Nanobody edits against a RelE-like toxin

The target was a RelE-like cytotoxic translational repressor from a toxin-antitoxin stability system of Alphaproteobacteria.

Target sequence: MMLDKLITVVEAPAFSRRAEKLLSADEHKEVIDHLAANPDEGDEIPGTGGIRKIRFAAKGKGKSGGVRVIYYYYDDNNPLYALVIYGKGERSDLKPDEKKAVTAFAARVKALAKKGD

The site joined three parts of the target: the stretch from Val10 to Arg17, where a strand turned into a helix, a strand carrying Tyr81, Leu83 and Val84, and a helical face running from Asp97 to Leu112. The binder was a nanobody (VHH) of 125 residues.

Starting binder sequence: QVQLQESGGGLVQAGGSLRLSCAASGRTILFFRMGWYRQAPGKEREFVATISVDGSTNYADSVKGRFTISRDNAKNTVYLQMNSLKPEDTAVYYCAAVDFLENLNSTKASAFDYWGQGTQVTVSS

Predicted structure:
């Protein structure tokens, strides 16, 4: 029996707003629970200092795919930050300004985590 | 929803200093770009300073070198240190916030979604 530590998932406000539109309440919970249990499953986005991308299936009507979740996970002693969510058919990647913003966020959180304060 | 409350305003002589505080509640400011704006009677609200989530700052030309914006995420508070105050700095000062992924890099007041009630700063000559 695994007694794995589940980390806290903290949602950015923009993530919460989009998740409400893209996912049912049950799917939303499922995404959060999966991230909490599997924080290092998503692929790191090159050049971002540890921002990760992971895909989830969604049951939305008329959808051809699921959603993509952009998040930051440093280690099990810090919250996992769910930052961006978008539909697979909506777009394939972060906009350049979004990528810069999440990269800056990751750097700030990493710096705070390393100081231990 | 984040709520913002400014404090630290008052009456000060020209050349003096004040430190304004903006206490946030309801949500952590970790996800917010923060700013200070001011409005003198009969004038439009004008940009003073912003600070991004990574700590990068931007200042209006009129306050550069005199004012310093800072953030303390642990206290959920943003500060504006105002030195070398001039009568022209007399205004109501407002704290503002916007989600760090919204309205990227804009310093326009319209780019900010959340506002405090304001605190009066009066600089006597």
């Amino acid at each position: 029996m695994m007694l794995d530590k589940l980390i806290t998932v903290v949602e950015a406000p923009a993530f919460s707003r989009r998740a409400e539109k893209l996912l049912s309440a049950d799917e939303h919970k499922e995404v959060i629970d999966h991230l909490a249990a599997n924080p290092d499953e998503g692929d790191e986005i090159p050049g971002t200092g540890g921002i990760r991308k992971i895909r989830f299936a969604a049951k939305g009507k008329g959808k051809s795919g699921g959603v993509r979740v952009i998040y930051y996970y440093y280690d099990d002693n810090n919250p996992l930050y769910a930052l961006v969510i978008y539909g697979k058919g909506e777009r394939s990647d972060l906009k350049p300004d979004e990528k810069k913003a999440v990269t800056a966020f990751a750097a700030r959180v990493k710096a705070l985590a390393k100081k231990g304060d | 929803q984040v709520q913002l409350q400014e404090s630290g305003g008052g009456l000060v002589q020209a050349g003096g200093s004040l430190r304004l505080s903006c206490a946030a509640s309801g949500r952590t400011i970790l996800f917010f770009r923060m700013g200070w704006y001011r409005q003198a009677p009969g004038k439009e609200r004008e940009f003073v300073a912003t600070i991004s989530v990574d700590g990068s700052t931007n200042y209006a030309d009129s306050v550069k070198g005199r004012f310093t914006i800072s953030r303390d995420n642990a206290k959920n508070t943003v500060y504006l240190q105002m030195n070398s105050l001039k009568p022209e700095d007399t205004a109501v000062y407002y704290c503002a916030a916007v989600d760090f992924l919204e309205n990227l890099n804009s310093t326009k007041a319209s780019a900010f979604d959340y506002w405090g009630q304001g605190t009066q700063v009066t600089v006597s000559s």

Numbering ran sequentially along each chain and followed no antibody scheme. Every structure and outcome below came from computation, and none from a lab measurement.

Trial 1. Leu30Ile changed a CDR1 residue that rested against target Tyr81 and Phe105. One would have expected this variant to bind about as tightly as the starting design, which remained the current lead. Isoleucine met the same two rings, so moving the branch point of this hydrophobic side chain seemed to matter little.

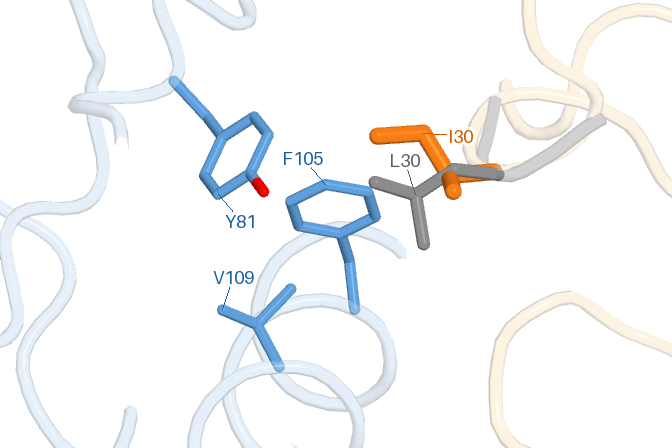
Leu30Ile, with the old side chain in gray, the new one in orange, and target Tyr81, Phe105 and Val109 in blue. Dashes in these pictures mark polar contacts in a single prediction; a bond that most other predictions lack is treated as absent in the text.

Trial 2. Asp99Trp replaced a CDR3 aspartate that hydrogen-bonded to the backbone of target Ala14 and formed a salt bridge with target Arg17. Predicted binding after the edit was weaker, and it was dropped. The variant could not be placed on the target with confidence. A bulky, uncharged indole was probably a poor substitute for the carboxylate in both interactions.

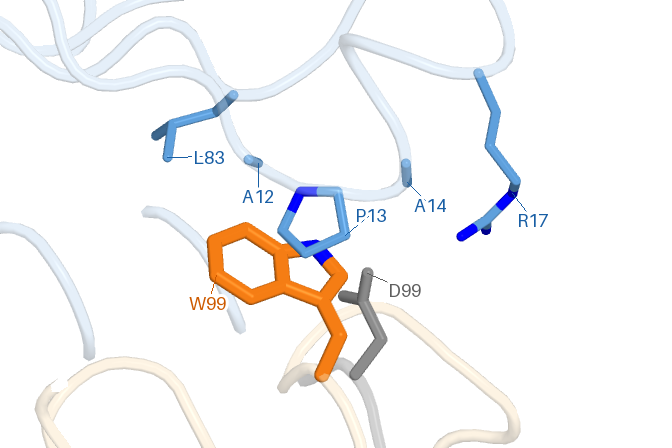
Asp99Trp beside target Ala12, Pro13, Ala14, Arg17 and Leu83.

Trial 3. Phe31Tyr added a hydroxyl to a CDR1 ring that sat among target Val10, Glu11, Ala12, Pro13, Tyr81 and Phe105. The edit was expected to weaken the complex greatly and was not kept. No reliable binding geometry emerged. This largely nonpolar pocket may have offered the hydroxyl neither room nor a hydrogen-bond partner.

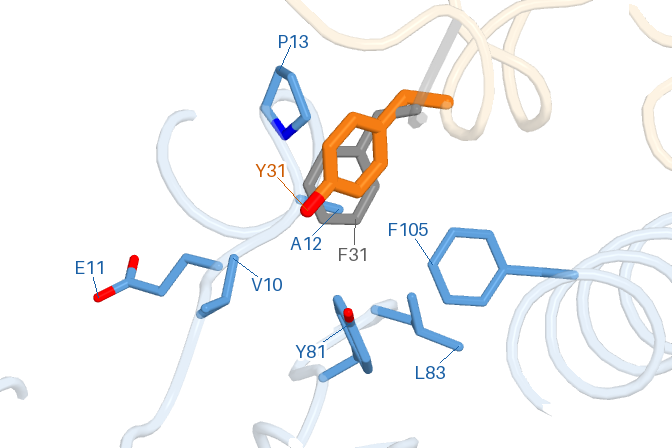
Phe31Tyr among target Val10 to Pro13, Tyr81, Leu83 and Phe105.

Trial 4. Arg27Leu + Leu30Val altered two CDR1 residues, the arginine lying against target Pro13 and the leucine against target Tyr81 and Phe105. One would have expected the variant to bind far more weakly than the current lead, and it was discarded. Its position on the target was uncertain. Either the loss of a long, charged side chain or the shorter reach of valine could have been responsible.

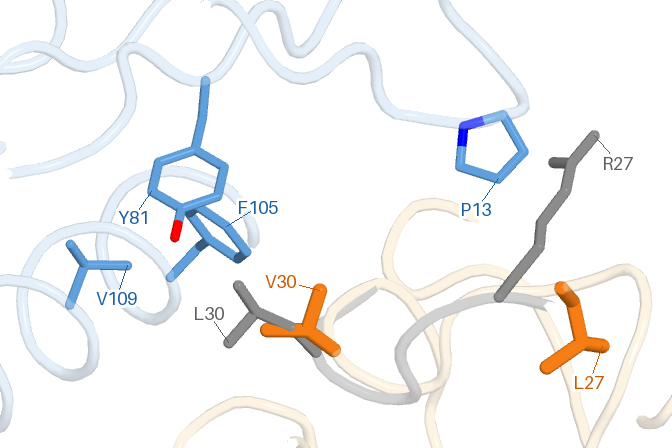
Arg27Leu + Leu30Val with target Pro13, Tyr81, Phe105 and Val109.

Trial 5. Asp113Lys reversed the charge of a CDR3 residue that had no consistent contact with the target. Modelled binding after the edit was stronger, and the variant became the current lead. The lysine lay near target Arg17, where like charges would ordinarily repel, so the contacts did not explain the gain. Removing the aspartate may have helped indirectly, through the shape of CDR3.

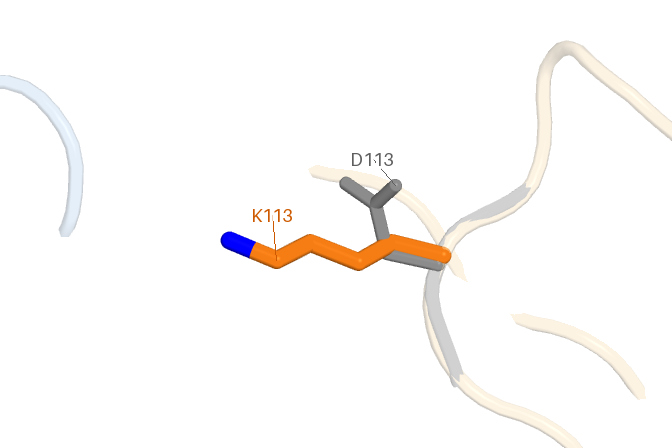
Asp113Lys, with no target residue near enough to be drawn.

Trial 6. Asp54Glu + Asp99Met lengthened a CDR2 residue that touched target Ala104 and replaced the CDR3 aspartate bonded to the backbone of target Ala14. The pair was expected to weaken the complex severely, and neither edit was retained. The new contacts could not be assigned. Given trial 2, losing binder Asp99 was the likelier cause, although the edit at position 54 was never tested alone.

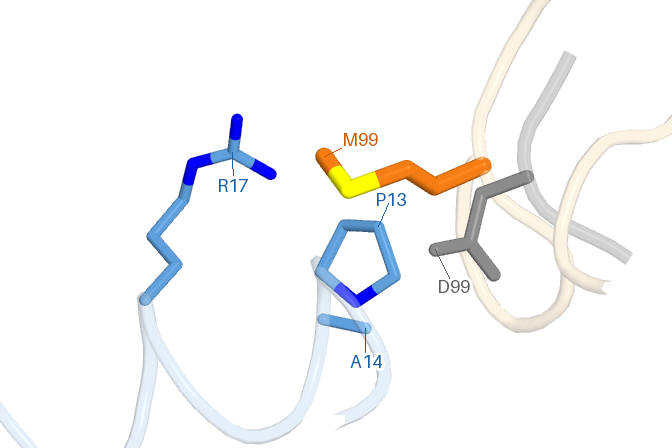
The Asp99Met edit near target Pro13, Ala14 and Arg17.

Trial 7. Phe100Val + Leu101Phe changed neighbors in CDR3. The phenylalanine pressed on target Ala101 and Phe105, while the leucine only grazed target Leu83, Val84, Glu98, Ala101 and Val102. One would have expected much weaker binding than with the current lead, which stayed in place. No dependable arrangement was found. Shifting the ring along by one position may have left a gap at the first site, crowded the second, or both.

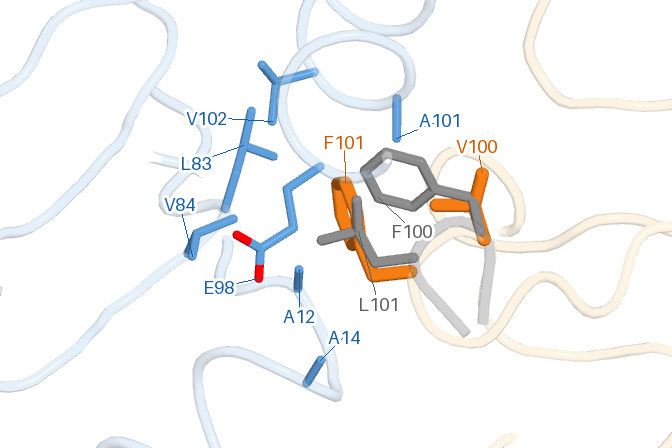
Phe100Val + Leu101Phe with target residues including Leu83, Val84, Glu98, Ala101 and Val102.

Trial 8. Phe100Arg changed only the ring that met target Ala101 and Phe105. Computed binding after this edit was far weaker, and phenylalanine was kept. The variant had no well-defined placement. Burying a charged guanidinium group is costly, and this hydrophobic face of the helix probably offered nothing to compensate.

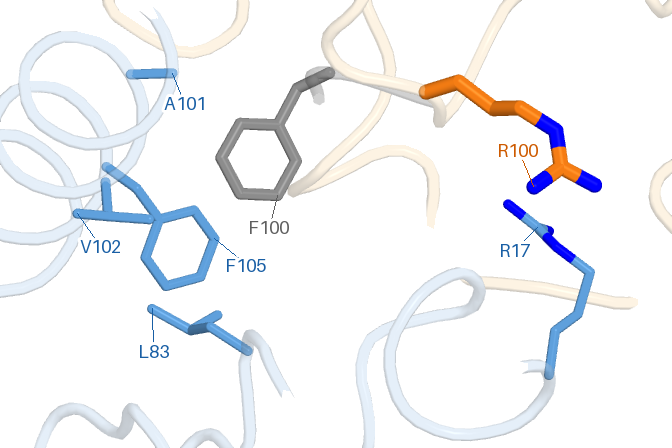
Phe100Arg, laid onto the earlier design's pose, with target Arg17, Leu83, Ala101, Val102 and Phe105.

Trial 9. Phe31Val + Val98Ile shrank the CDR1 residue surrounded by target Val10 to Pro13, Tyr81 and Phe105, and enlarged a CDR3 residue with no lasting target contact. The pair was expected to strengthen the complex, and both edits joined Lys113 in the current lead. Binder Val31 kept target Ala12, Pro13, Tyr81 and Phe105, while binder Ile98 still had no regular partner. Binder Leu30, Val53 and Asp99 gained packing against target Leu112, Phe105 and Pro13, respectively, and binder Asp54 left target Ala104. A smaller residue at position 31 may have let the loops settle differently, but neither edit could be credited alone.

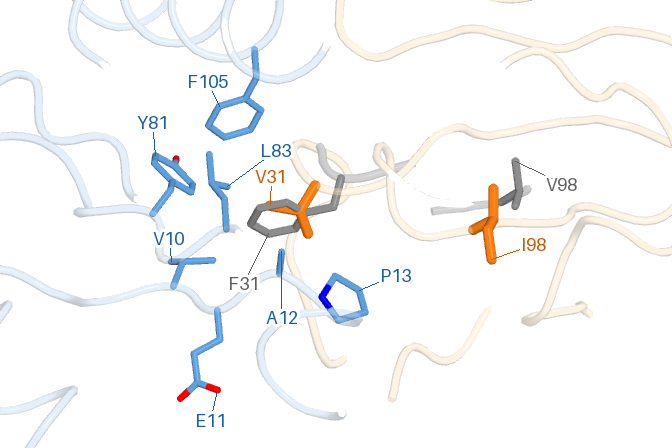
Phe31Val + Val98Ile with target Val10 to Pro13, Tyr81, Leu83 and Phe105.

Trial 10. Glu102Gln neutralized a CDR3 glutamate that lay against target Ala14 and formed a salt bridge with target Arg17. One would have expected this variant to bind far more weakly than the current lead, and it was set aside. Glutamine still hydrogen-bonded to the arginine. Because the two side chains are nearly the same size, the result suggested that the negative charge itself mattered.

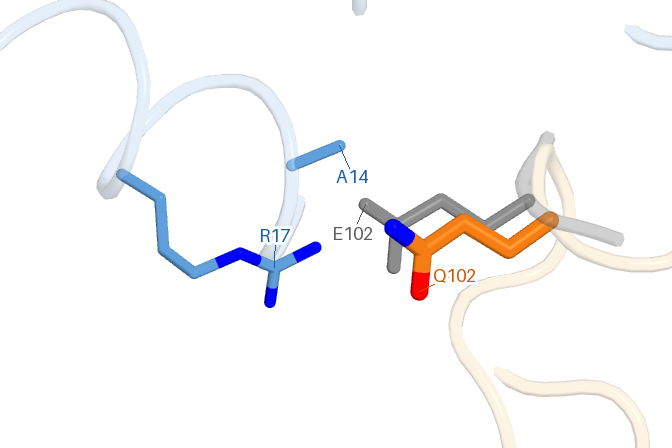
Glu102Gln next to target Ala14 and Arg17.

Trial 11. Phe32Ile replaced a CDR1 ring that leaned on target Pro13. Binding after the edit was predicted to be much weaker, and the current lead was unchanged. How the variant would sit remained unresolved. Aromatic faces pack favorably against proline rings, and a branched aliphatic side chain probably could not supply the same flat surface.

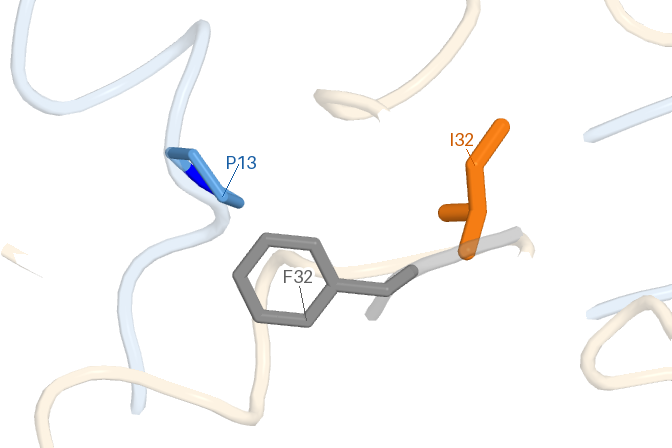
Phe32Ile, laid onto the earlier design's pose, beside target Pro13.

Trial 12. Val31Leu lengthened the side chain touching target Ala12, Pro13, Tyr81 and Phe105. The edit was expected to weaken the complex and was not adopted. Leucine retained three of these partners but lost target Tyr81 despite its greater size, which suggested that shape counted for more here than added hydrophobic surface.

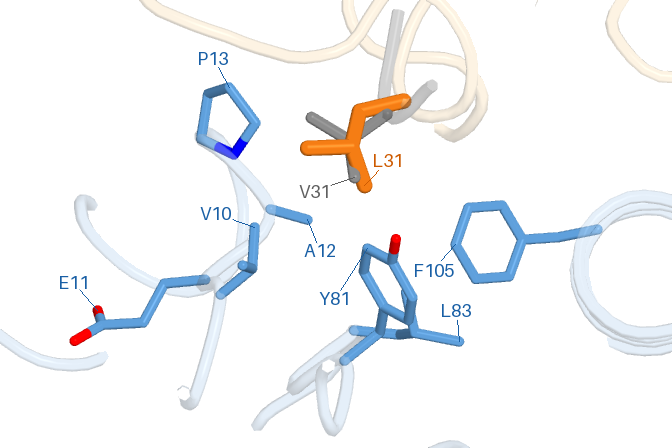
Val31Leu among target Val10 to Pro13, Tyr81, Leu83 and Phe105.

Trial 13. Lys113Ser replaced the CDR3 lysine, which by then lay against target Arg17 with the two positive charges close together. One would have expected the variant to bind more tightly, and it became the current lead. Serine made no persistent target contact, so relief of repulsion was a plausible reason. Like lysine, it also lacked the original negative charge, which may have been a liability in itself.

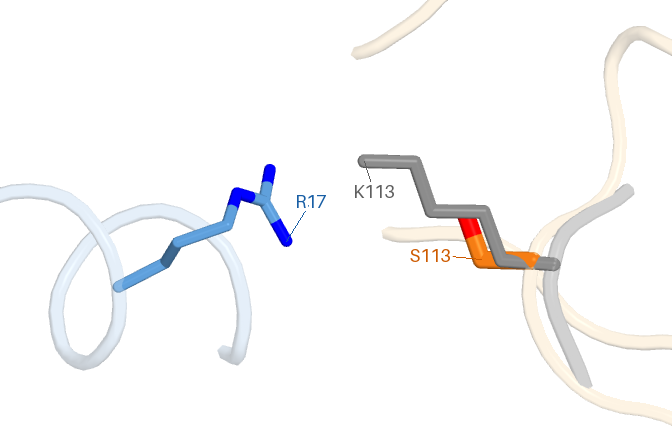
Lys113Ser shown with target Arg17.

Trial 14. Val31Thr exchanged a methyl for a hydroxyl on a residue that, in the current lead, touched target Ala12, Pro13 and Phe105. Modelled binding after the edit was weaker, and valine stayed. Threonine kept target Ala12 and Phe105 but not Pro13. Binder Arg27 lost its bond to the backbone of target Ala12, and framework Asn73 of the binder left target Leu112. Binder Asp54 regained target Ala104, and binder Arg71 moved away from the like-charged target Arg108, but these changes apparently did not offset a polar group in a nonpolar pocket.

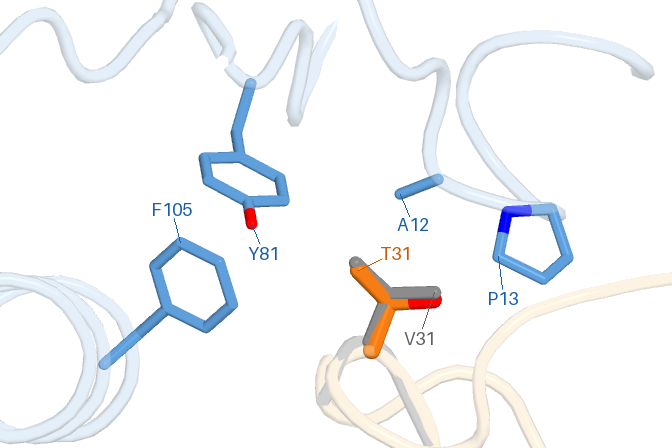
Val31Thr with target Ala12, Pro13, Tyr81 and Phe105.

Trial 15. Asp99Ser shortened the CDR3 residue that sat against target Pro13 and Ala14 and hydrogen-bonded to the latter's backbone. The edit was expected to weaken the complex sharply and was rejected. Serine kept only the proline contact. Binder Arg27 lost its bond to target Ala12, while binder Leu101 picked up target Leu83. Serine was probably too short, or too weak an acceptor, to stand in for the carboxylate.

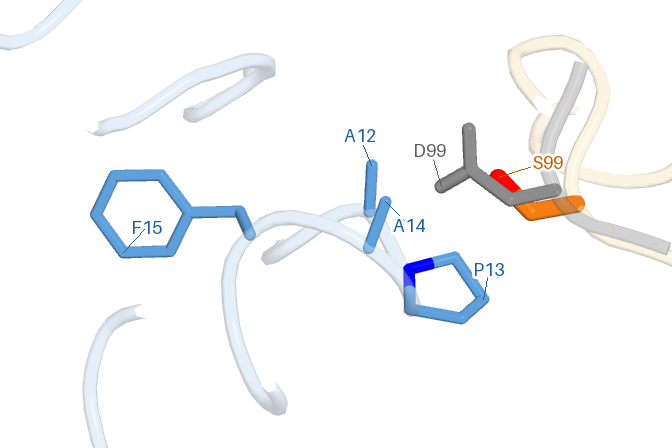
Asp99Ser beside target Ala12, Pro13, Ala14 and Phe15.

Trial 16. Asp99Leu put a nonpolar side chain of similar shape in place of the same aspartate, with its hold on target Pro13 and Ala14. One would have expected far weaker binding than with the current lead, so aspartate remained. The variant yielded no trustworthy placement. A leucine side chain cannot accept a hydrogen bond, which again pointed to the backbone interaction as the likely need.

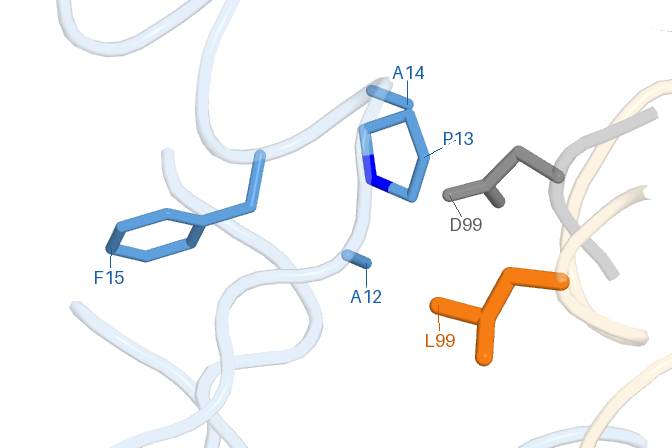
Asp99Leu with the target segment from Ala12 to Phe15.

Trial 17. Arg27Lys + Thr28Asn changed adjacent CDR1 residues. The arginine hydrogen-bonded to target Ser16 and the backbone of target Glu11 and Ala12, and lay on target Pro13. The threonine just brushed target Val10 and Tyr81. Predicted binding after the two edits was far weaker, and both were dropped. Lysine kept only the bond to target Glu11, and asparagine lightly touched target Tyr81. Losing the guanidinium, which can reach several acceptors at once, was the likelier cause, though the edits were not separated.

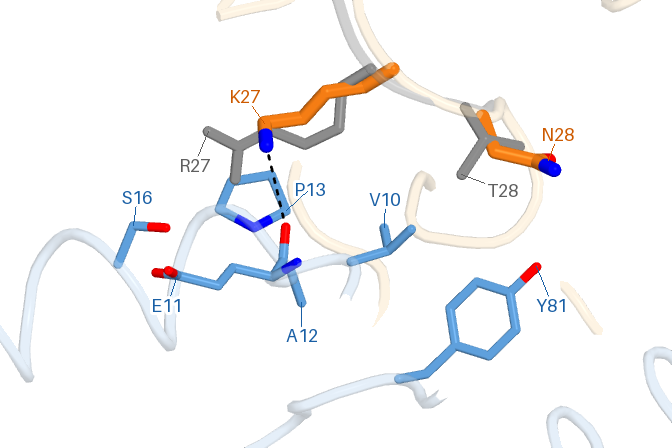
Arg27Lys + Thr28Asn with target Val10 to Pro13, Ser16 and Tyr81.

Trial 18. Val31Ile added one carbon to the residue contacting target Ala12, Pro13 and Phe105. The edit was expected to weaken the complex and was not carried forward. Isoleucine touched target Pro13, Tyr81 and Phe105 but not Ala12, and binder Arg27 lost its contacts with target Ala12, Pro13 and Ser16. The extra bulk may have shifted CDR1 enough to disturb the arginine.

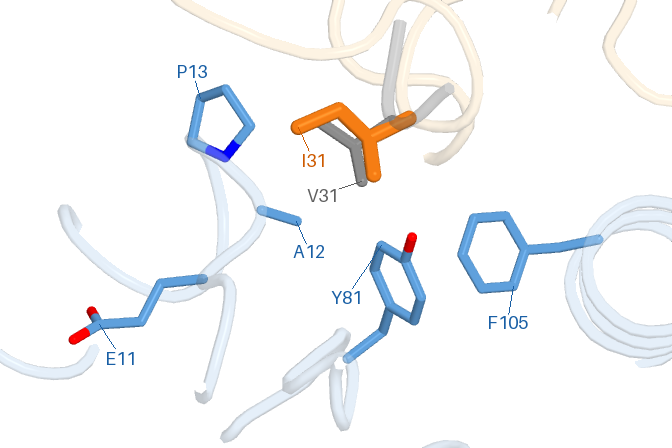
Val31Ile among target Glu11, Ala12, Pro13, Tyr81 and Phe105.

The best design overall came from trial 13 and differed from the start by Phe31Val + Val98Ile + Asp113Ser. It was predicted to bind far more strongly than the starting nanobody, and its interface was modelled with confidence.

Final binder sequence: QVQLQESGGGLVQAGGSLRLSCAASGRTILVFRMGWYRQAPGKEREFVATISVDGSTNYADSVKGRFTISRDNAKNTVYLQMNSLKPEDTAVYYCAAIDFLENLNSTKASAFSYWGQGTQVTVSS

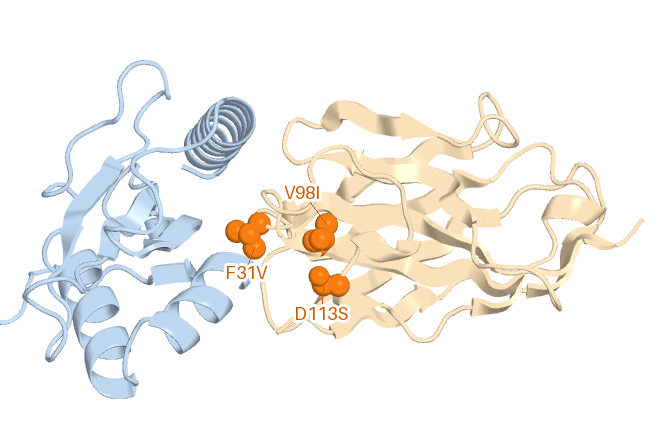
The whole final complex, with the target in pale blue, the binder in pale orange and the side chains that differ from the start as orange spheres.

Taken together, the predictions favored a binder that held target Glu11 to Arg17 through specific polar groups. These were an arginine at binder position 27 for several hydrogen bonds, an aspartate at 99 for the backbone of target Ala14, and a negatively charged glutamate at 102 for target Arg17. They also favored phenylalanine at binder position 32 against target Pro13, and at 100 against target Leu83, Ala101, Val102 and Phe105. At binder position 31, alongside Ile98, compact nonpolar valine did better than longer or more polar alternatives. Position 30 accepted leucine or isoleucine, and 113 did best with small, neutral serine.

The changes to avoid, on this computed evidence, were removing either carboxylate at binder positions 99 and 102, giving up the rings at 32 and 100, adding bulk or a hydroxyl at 31, and leaving a charge at 113. Replacing binder Arg27 also looked costly, although it was only ever changed together with another residue.